Engineer: The target is a MarR family winged helix-turn-helix transcriptional regulator from Methanobacterium petrolearium.

Target sequence: MNLTEGQVPCLVALSKKEQLTQDDLAKMFHIDKGTIARSIQKLEDKKLVQRVQDPVNRRRYRLSLTEKGEKIIPEILNAEKKWEDTIFKNFSPEEHSLLVEGVEALAKNSLDISKK

Starting minibinder: SDRFRRALRILLIIAEDVADDDDDDDDDDLVDFQEKLATKITKDPKNPYEALFDSFSDLIDFIKNNKNPKEILKAIAAFAKFVVNLARRALRQ

Predicted starting complex, target first:
Amino acid sequence: MNLTEGQVPCLVALSKKEQLTQDDLAKMFHIDKGTIARSIQKLEDKKLVQRVQDPVNRRRYRLSLTEKGEKIIPEILNAEKKWEDTIFKNFSPEEHSLLVEGVEALAKNSLDISKK
Amino acid sequence: SDRFRRALRILLIIAEDVADDDDDDDDDDLVDFQEKLATKITKDPKNPYEALFDSFSDLIDFIKNNKNPKEILKAIAAFAKFVVNLARRALRQ
Repeated sequence: MNLTEGQVPCLVALSKKEQLTQDDLAKMFHIDKGTIARSIQKLEDKKLVQRVQDPVNRRRYRLSLTEKGEKIIPEILNAEKKWEDTIFKNFSPEEHSLLVEGVEALAKNSLDISKK
Repeated sequence: SDRFRRALRILLIIAEDVADDDDDDDDDDLVDFQEKLATKITKDPKNPYEALFDSFSDLIDFIKNNKNPKEILKAIAAFAKFVVNLARRALRQ
């Protein structure tokens, strides 16, 4: 699968909720709209995500997975579970907890640095 | 409970955005950190536990000694990509 690492989060979000917009994803992840738009454009170029424009919806469009996008979701989730299990195989519960907490703090601080 | 994966996904989105900043003027400390990551990925793919822990420790040391926000984001982006690459190599065995 030739997905970039930044494309997976949007795919997973779209698999769990219908009728999301790019603005919804930006709010969901607390990330700049431009960053989300670039990720979505790459997914659309790979034909994994499609835009559906509603004539009633005031110039907004909604994002959905294509059939190709829907079929890869189980593979992505299974691959993530396998590599997480592999990486943490020899971690004690304390080491695992410290790393998870550290990475969560990095994510929070990185969002602050990126200035929304 | 997918705490680690959820946090990593956020870092990966940020990493993709930082990739637009093609800066040849990167600090020597950032370049050194990135080279340490590259060495770990090629040196011992069958022990991802040590590589991951060492890389996290190196990242924390970099953050403590560097106050430039853009350099910190680049280091974090490099770490997030390293974790994914480490996992991919481990699974290919």

Analyst: Every structure and binding outcome here is predicted, not measured.

Engineer: Tell me if L59F with L73V compromises binding.

Analyst: Yes, predicted binding is weaker. In the starting design, binder Leu59 packs on target Leu106, and binder Leu73 on target Ser110, Ile113 and Ser114. The variant has no reliable pose, so neither substitution can be singled out.

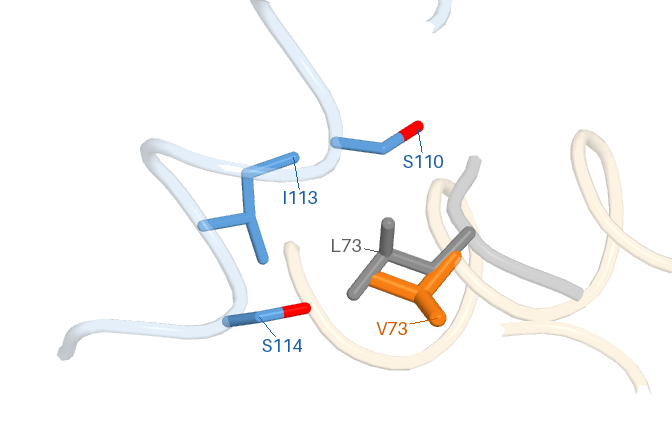
L73V beside target Ser110, Ile113 and Ser114, with the old side chain gray, the new one orange and target residues blue. These views use one predicted model apiece and draw its polar contacts as dashes; a bond that most other predictions lack is treated as absent in the text.

Engineer: If F4L and E16N were the only differences from the parent sequence, would binding stay the same?

Analyst: No, it is predicted to decrease. In helix 1, Phe4 sits among the target's Trp83, Phe88, Leu99, Val100 and Val103, while binder Glu16 forms a salt bridge with target Lys42. Losing the ring or the charge could matter, but the complex is too uncertain to say.

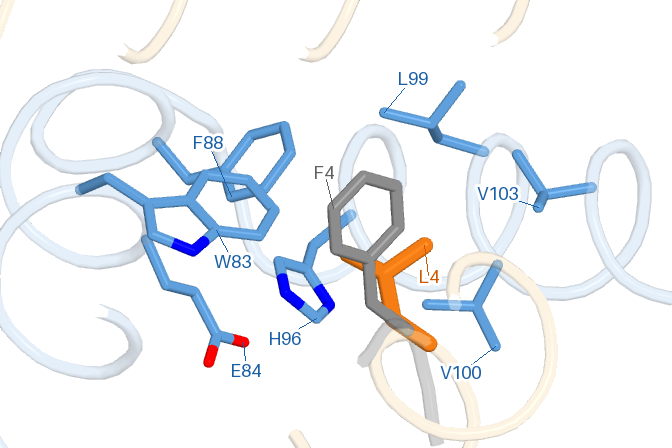
F4L near target Trp83, Phe88, Leu99 and Val103.

Engineer: Would swapping the parent sequence for the F4W, L11M, F56I variant improve our hit?

Analyst: No, it is a lateral change in the predictions, so we leave it. Binder Trp4 occupies much the same hydrophobic patch, and Met11 keeps target Leu106 and Ala107. The smaller Ile56 retains target Leu99 but loses Gly102 and Leu106.

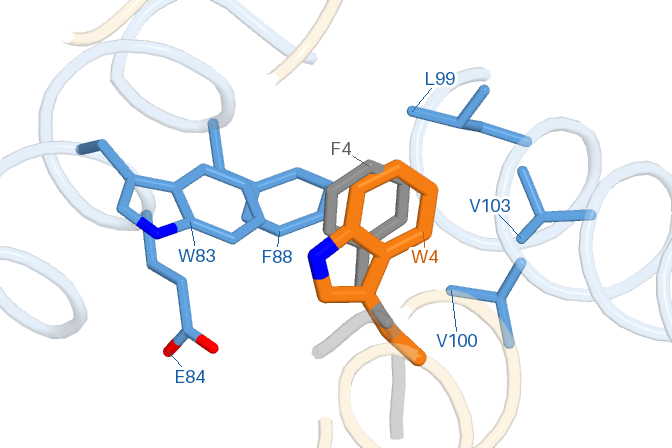
F4W near target Trp83, Phe88 and Leu99.

Engineer: Briefly: Y49K and binding?

Analyst: A large predicted improvement, giving a new parent sequence. In binder helix 3, Tyr49 hydrogen-bonds to target Glu95. Lysine makes a salt bridge there instead, hydrogen-bonds to the backbone of target Asn90 and still packs on Phe91. A charged tip on a greasy stem probably suits this acidic spot beside an aromatic ring.

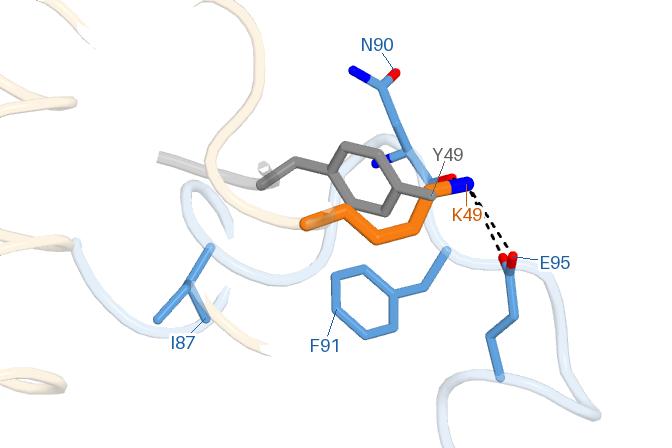
Y49K near target Asn90, Phe91 and Glu95.

Engineer: Is D20E tolerated without loss of affinity?

Analyst: Yes, predicted affinity is about unchanged, and the parent sequence stands. Binder Asp20 only grazes target Lys42, whereas the longer glutamate forms a salt bridge. An added charge pair evidently need not help.

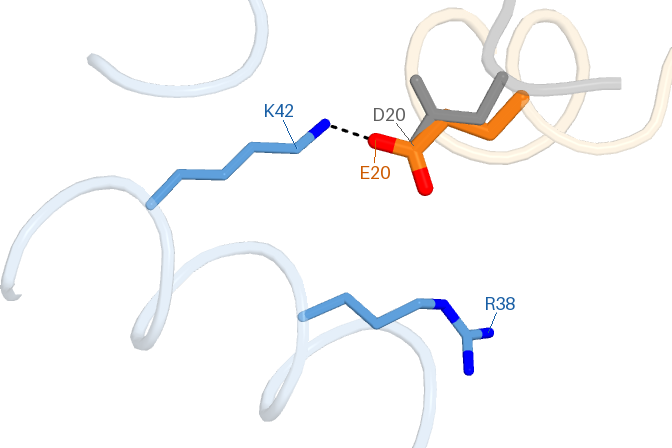
D20E near target Arg38 and Lys42.

Engineer: Tell me if I13W compromises binding.

Analyst: No, predicted binding is intact but no better, so Ile13 stays. It packs on target Pro9, Phe29 and Ile31, and tryptophan adds Gly6, Cys10, Thr35 and Ile36. Binder Glu16 loses its salt bridge, which might offset the extra packing.

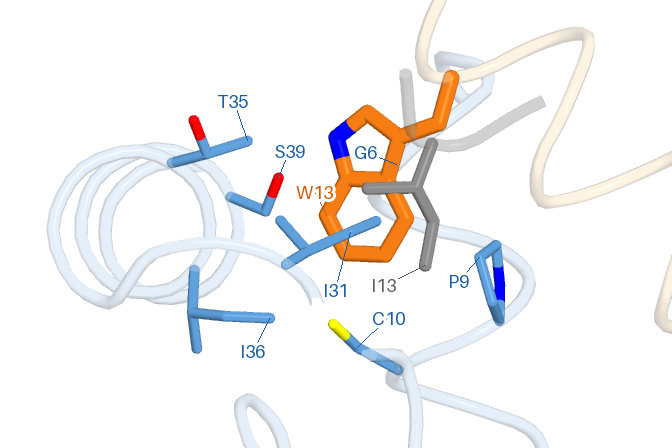
I13W near target Pro9, Cys10, Ile31 and Ile36.

Engineer: With only L11I and D17Q changed, would binding remain the same?

Analyst: No, it is predicted to increase, and both join the parent sequence. Binder Ile11 keeps leucine's contacts with target Leu106 and Ala107. Binder Gln17 trades aspartate's bonds to target Thr35 and Arg38 for packing on Ile31 and a hydrogen bond to the Asp32 backbone. A neutral amide may suit that loop, though the credit cannot be divided.

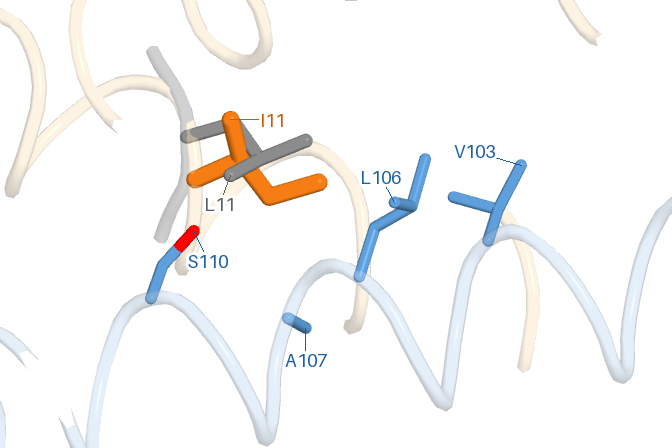
L11I near target Leu106 and Ala107.

Engineer: Would moving to L8A, R9F and L12K improve our hit?

Analyst: No, it is a major predicted setback, with no dependable pose. In the parent sequence, Leu8 packs on target Trp83 and Val103, Arg9 pairs with target Glu80, and Leu12 rests against target Glu5. Shrinking a hydrophobic side chain and removing that charge pair are plausible causes, but neither is isolated.

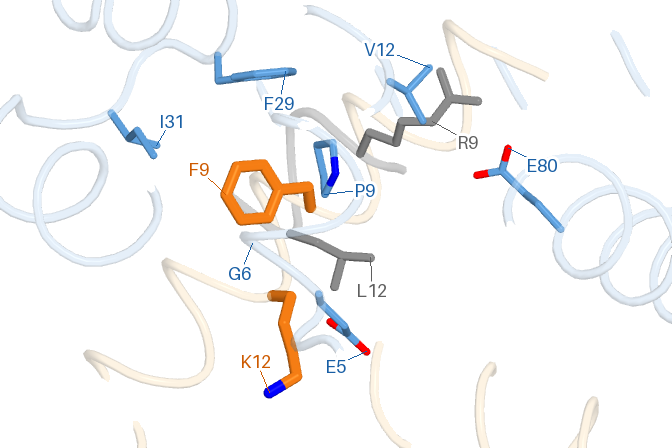
R9F and L12K near target Glu5, Pro9 and Glu80.

Engineer: Briefly: D2I, I10Q, F79Y and binding?

Analyst: Little predicted effect, so none is kept. Binder position 2 loses its salt bridge to target Lys16. Binder Gln10 gives up target Leu111 but hydrogen-bonds to the Phe29 backbone, and Tyr79 packs on target Leu106 as phenylalanine does.

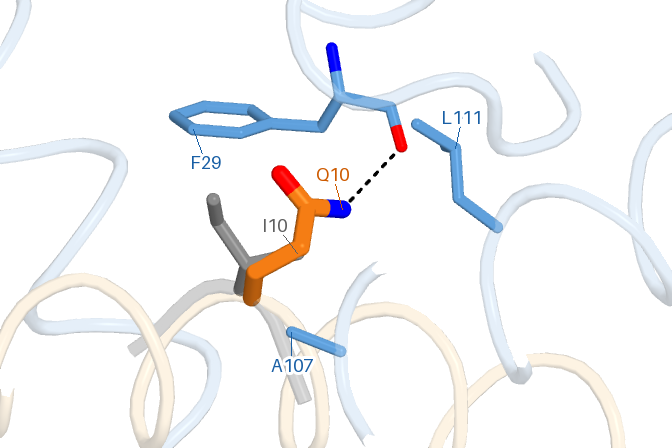
I10Q near target Phe29, Ala107 and Leu111.

Engineer: Are L8I, E16R and F56Y tolerated without loss of affinity?

Analyst: Yes, predicted affinity even improves, and all three enter the parent sequence. Binder Ile8 keeps target Trp83 and Val103, while Tyr56 adds target Leu99 to Gly102 and Leu106. Binder position 16 shifts from target Gly6 to Glu5, although arginine brings a like charge near Lys42. Broader aromatic packing may help, but the substitutions come together.

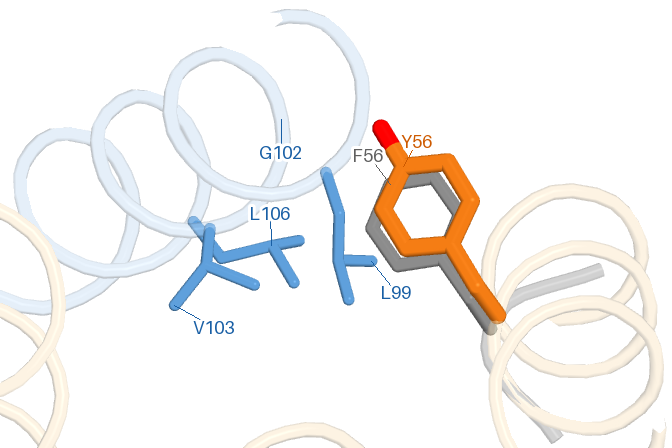
F56Y near target Leu99, Gly102 and Leu106.

Engineer: Tell me if L73Y compromises binding.

Analyst: Yes, severely, in the prediction. Binder Tyr73, in helix 4, touches target Ser110 and Ile113 just as leucine does, while binder Lys49 loses its packing on target Glu95. The ring may fit poorly, but the contacts do not explain so large a drop.

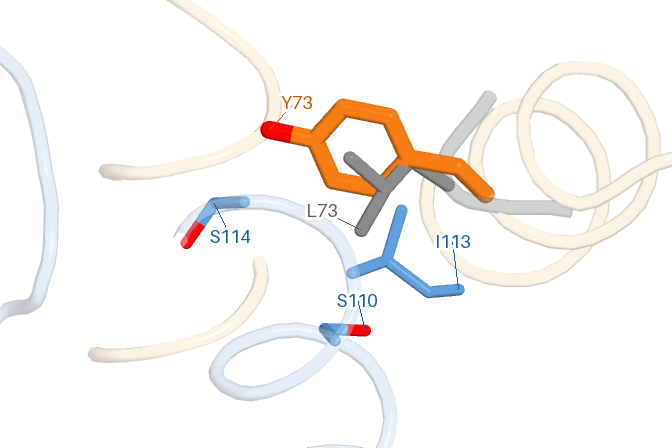
L73Y near target Ser110, Ile113 and Ser114.

Engineer: If I13M and A87G were the only differences, would binding hold steady?

Analyst: No, it is expected to decrease. Binder Met13 keeps target Pro9, Phe29 and Ile31 but loses Gly6. Binder Ala87 packs on target Trp83 and Ile87, which glycine merely brushes. Glycine may also loosen helix 4, though either substitution could be responsible.

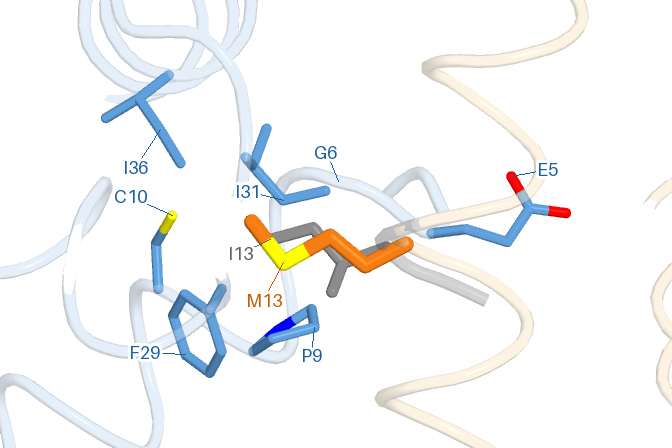
I13M near target Pro9, Phe29 and Ile31.

Engineer: Would swapping in I60Q improve our hit?

Analyst: No, predicted binding is about level, so we pass. Binder Ile60 has no consistent target contact, and glutamine only skims target Leu106.

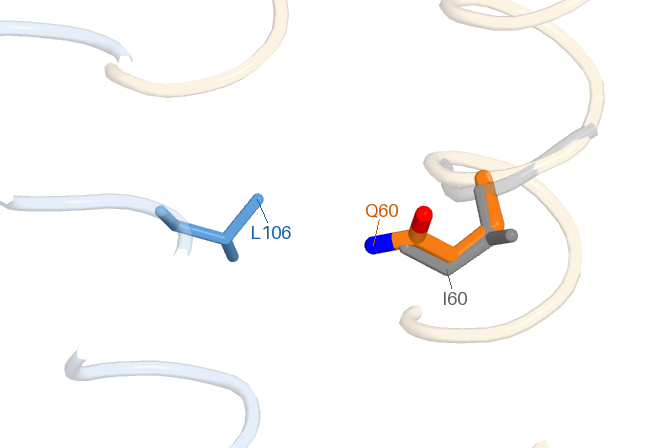
I60Q near target Leu106.

Engineer: Briefly: I41L and binding?

Analyst: No real predicted effect, and the parent sequence stands. This is a conservative exchange in binder helix 2, where neither side chain engages the target.

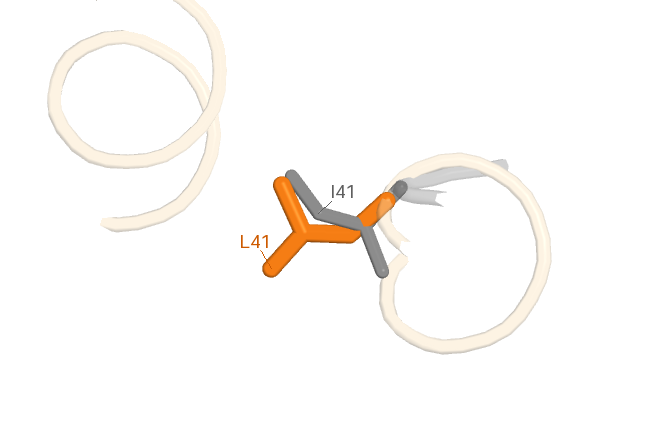
I41L, with no target residue close enough to draw.

Engineer: Are D2S and I13M tolerated without loss of affinity?

Analyst: No, predicted affinity falls. Binder Ser2 loses the salt bridge to target Lys16, while Met13 keeps isoleucine's partners. That bridge also disappears in the neutral D2I round, and both I13M variants fare worse, so the more flexible methionine is the suspect, though it is never tried alone.

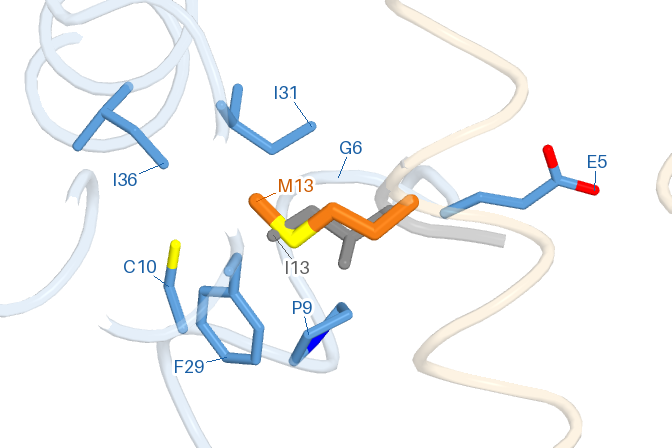
I13M near target Gly6, Pro9, Phe29 and Ile31.

Engineer: Tell me if I10Q, D58A and R88E compromise binding.

Analyst: Yes, predicted binding weakens. Binder Gln10 again trades target Leu111 for the Phe29 backbone, and binder Ile8 slips off target Trp83. Binder positions 58 and 88 make no lasting target contact before or after. Since I10Q also appears in a neutral round, the cause is unclear.

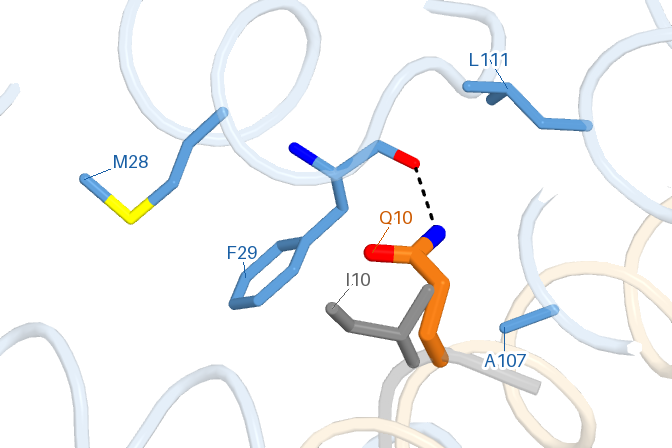
I10Q near target Phe29, Ala107 and Leu111.

Engineer: If F53I were the only difference, would binding remain the same?

Analyst: Yes, roughly, as predicted, so Phe53 stays. It packs on target Phe91 and Glu95, and isoleucine keeps only Phe91. The ring appears dispensable here.

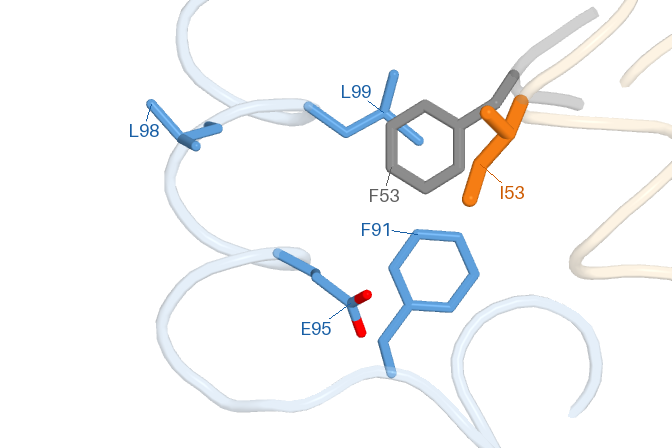
F53I near target Phe91 and Glu95.

Engineer: Would swapping in A87L improve our hit?

Analyst: No, it is a large predicted setback. Binder Leu87 meets the same target Trp83 and Ile87 as alanine, while binder Tyr56 loses target Leu99 and binder Asn47 its hydrogen bond to target Asn90. The extra bulk may push the surfaces apart.

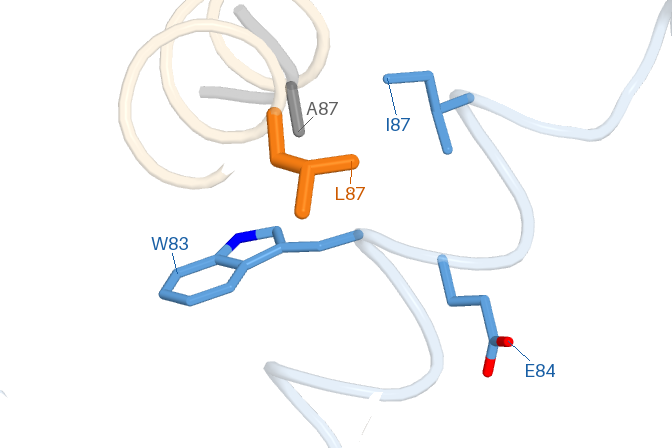
A87L near target Trp83, Glu84 and Ile87.

Engineer: Which design comes out best?

Analyst: The one carrying L8I, L11I, E16R, D17Q, Y49K and F56Y. Its modelled interface is confident, and its predicted binding is far better than the start's.

Final sequence: SDRFRRAIRIILIIARQVADDDDDDDDDDLVDFQEKLATKITKDPKNPKEALFDSYSDLIDFIKNNKNPKEILKAIAAFAKFVVNLARRALRQ

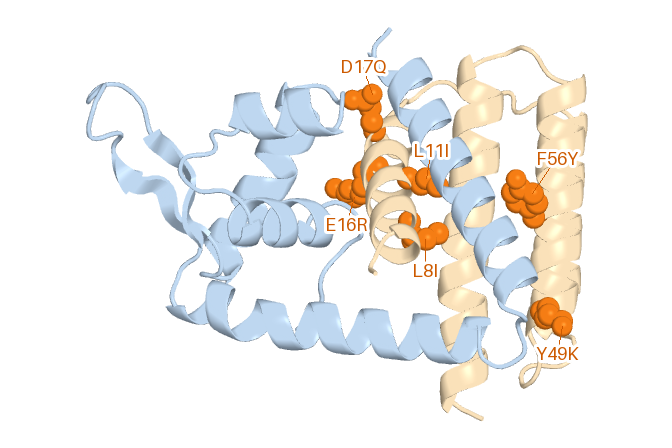
The final complex, with the target pale blue, the binder pale orange and side chains that differ from the start as orange spheres.

Engineer: What does this target want from a binder?

Analyst: The predictions favor hydrophobic coverage of the target surface running from Trp83 through Leu99, Val103 and Leu106 to Ile113. On the binder, that means an aromatic at position 4, isoleucines at 8 and 11, tyrosine at 56, leucine at 73 and a small alanine at 87. Binder Ile13 covers target Pro9, Phe29 and Ile31, with Gln17 bonding to the nearby backbone.

They also favor positive charges facing the target's glutamates. Binder Lys49 against Glu95 is the clearest single gain, and binder Arg3, Arg5 and Arg9 pair with target Glu104, Glu84 and Glu80 respectively.

They disfavor tyrosine at binder position 73, leucine at 87, possibly methionine at 13, and replacing 8, 9 and 12 together with alanine, phenylalanine and lysine. Extra contacts alone, as with D20E and I13W, bring no predicted gain.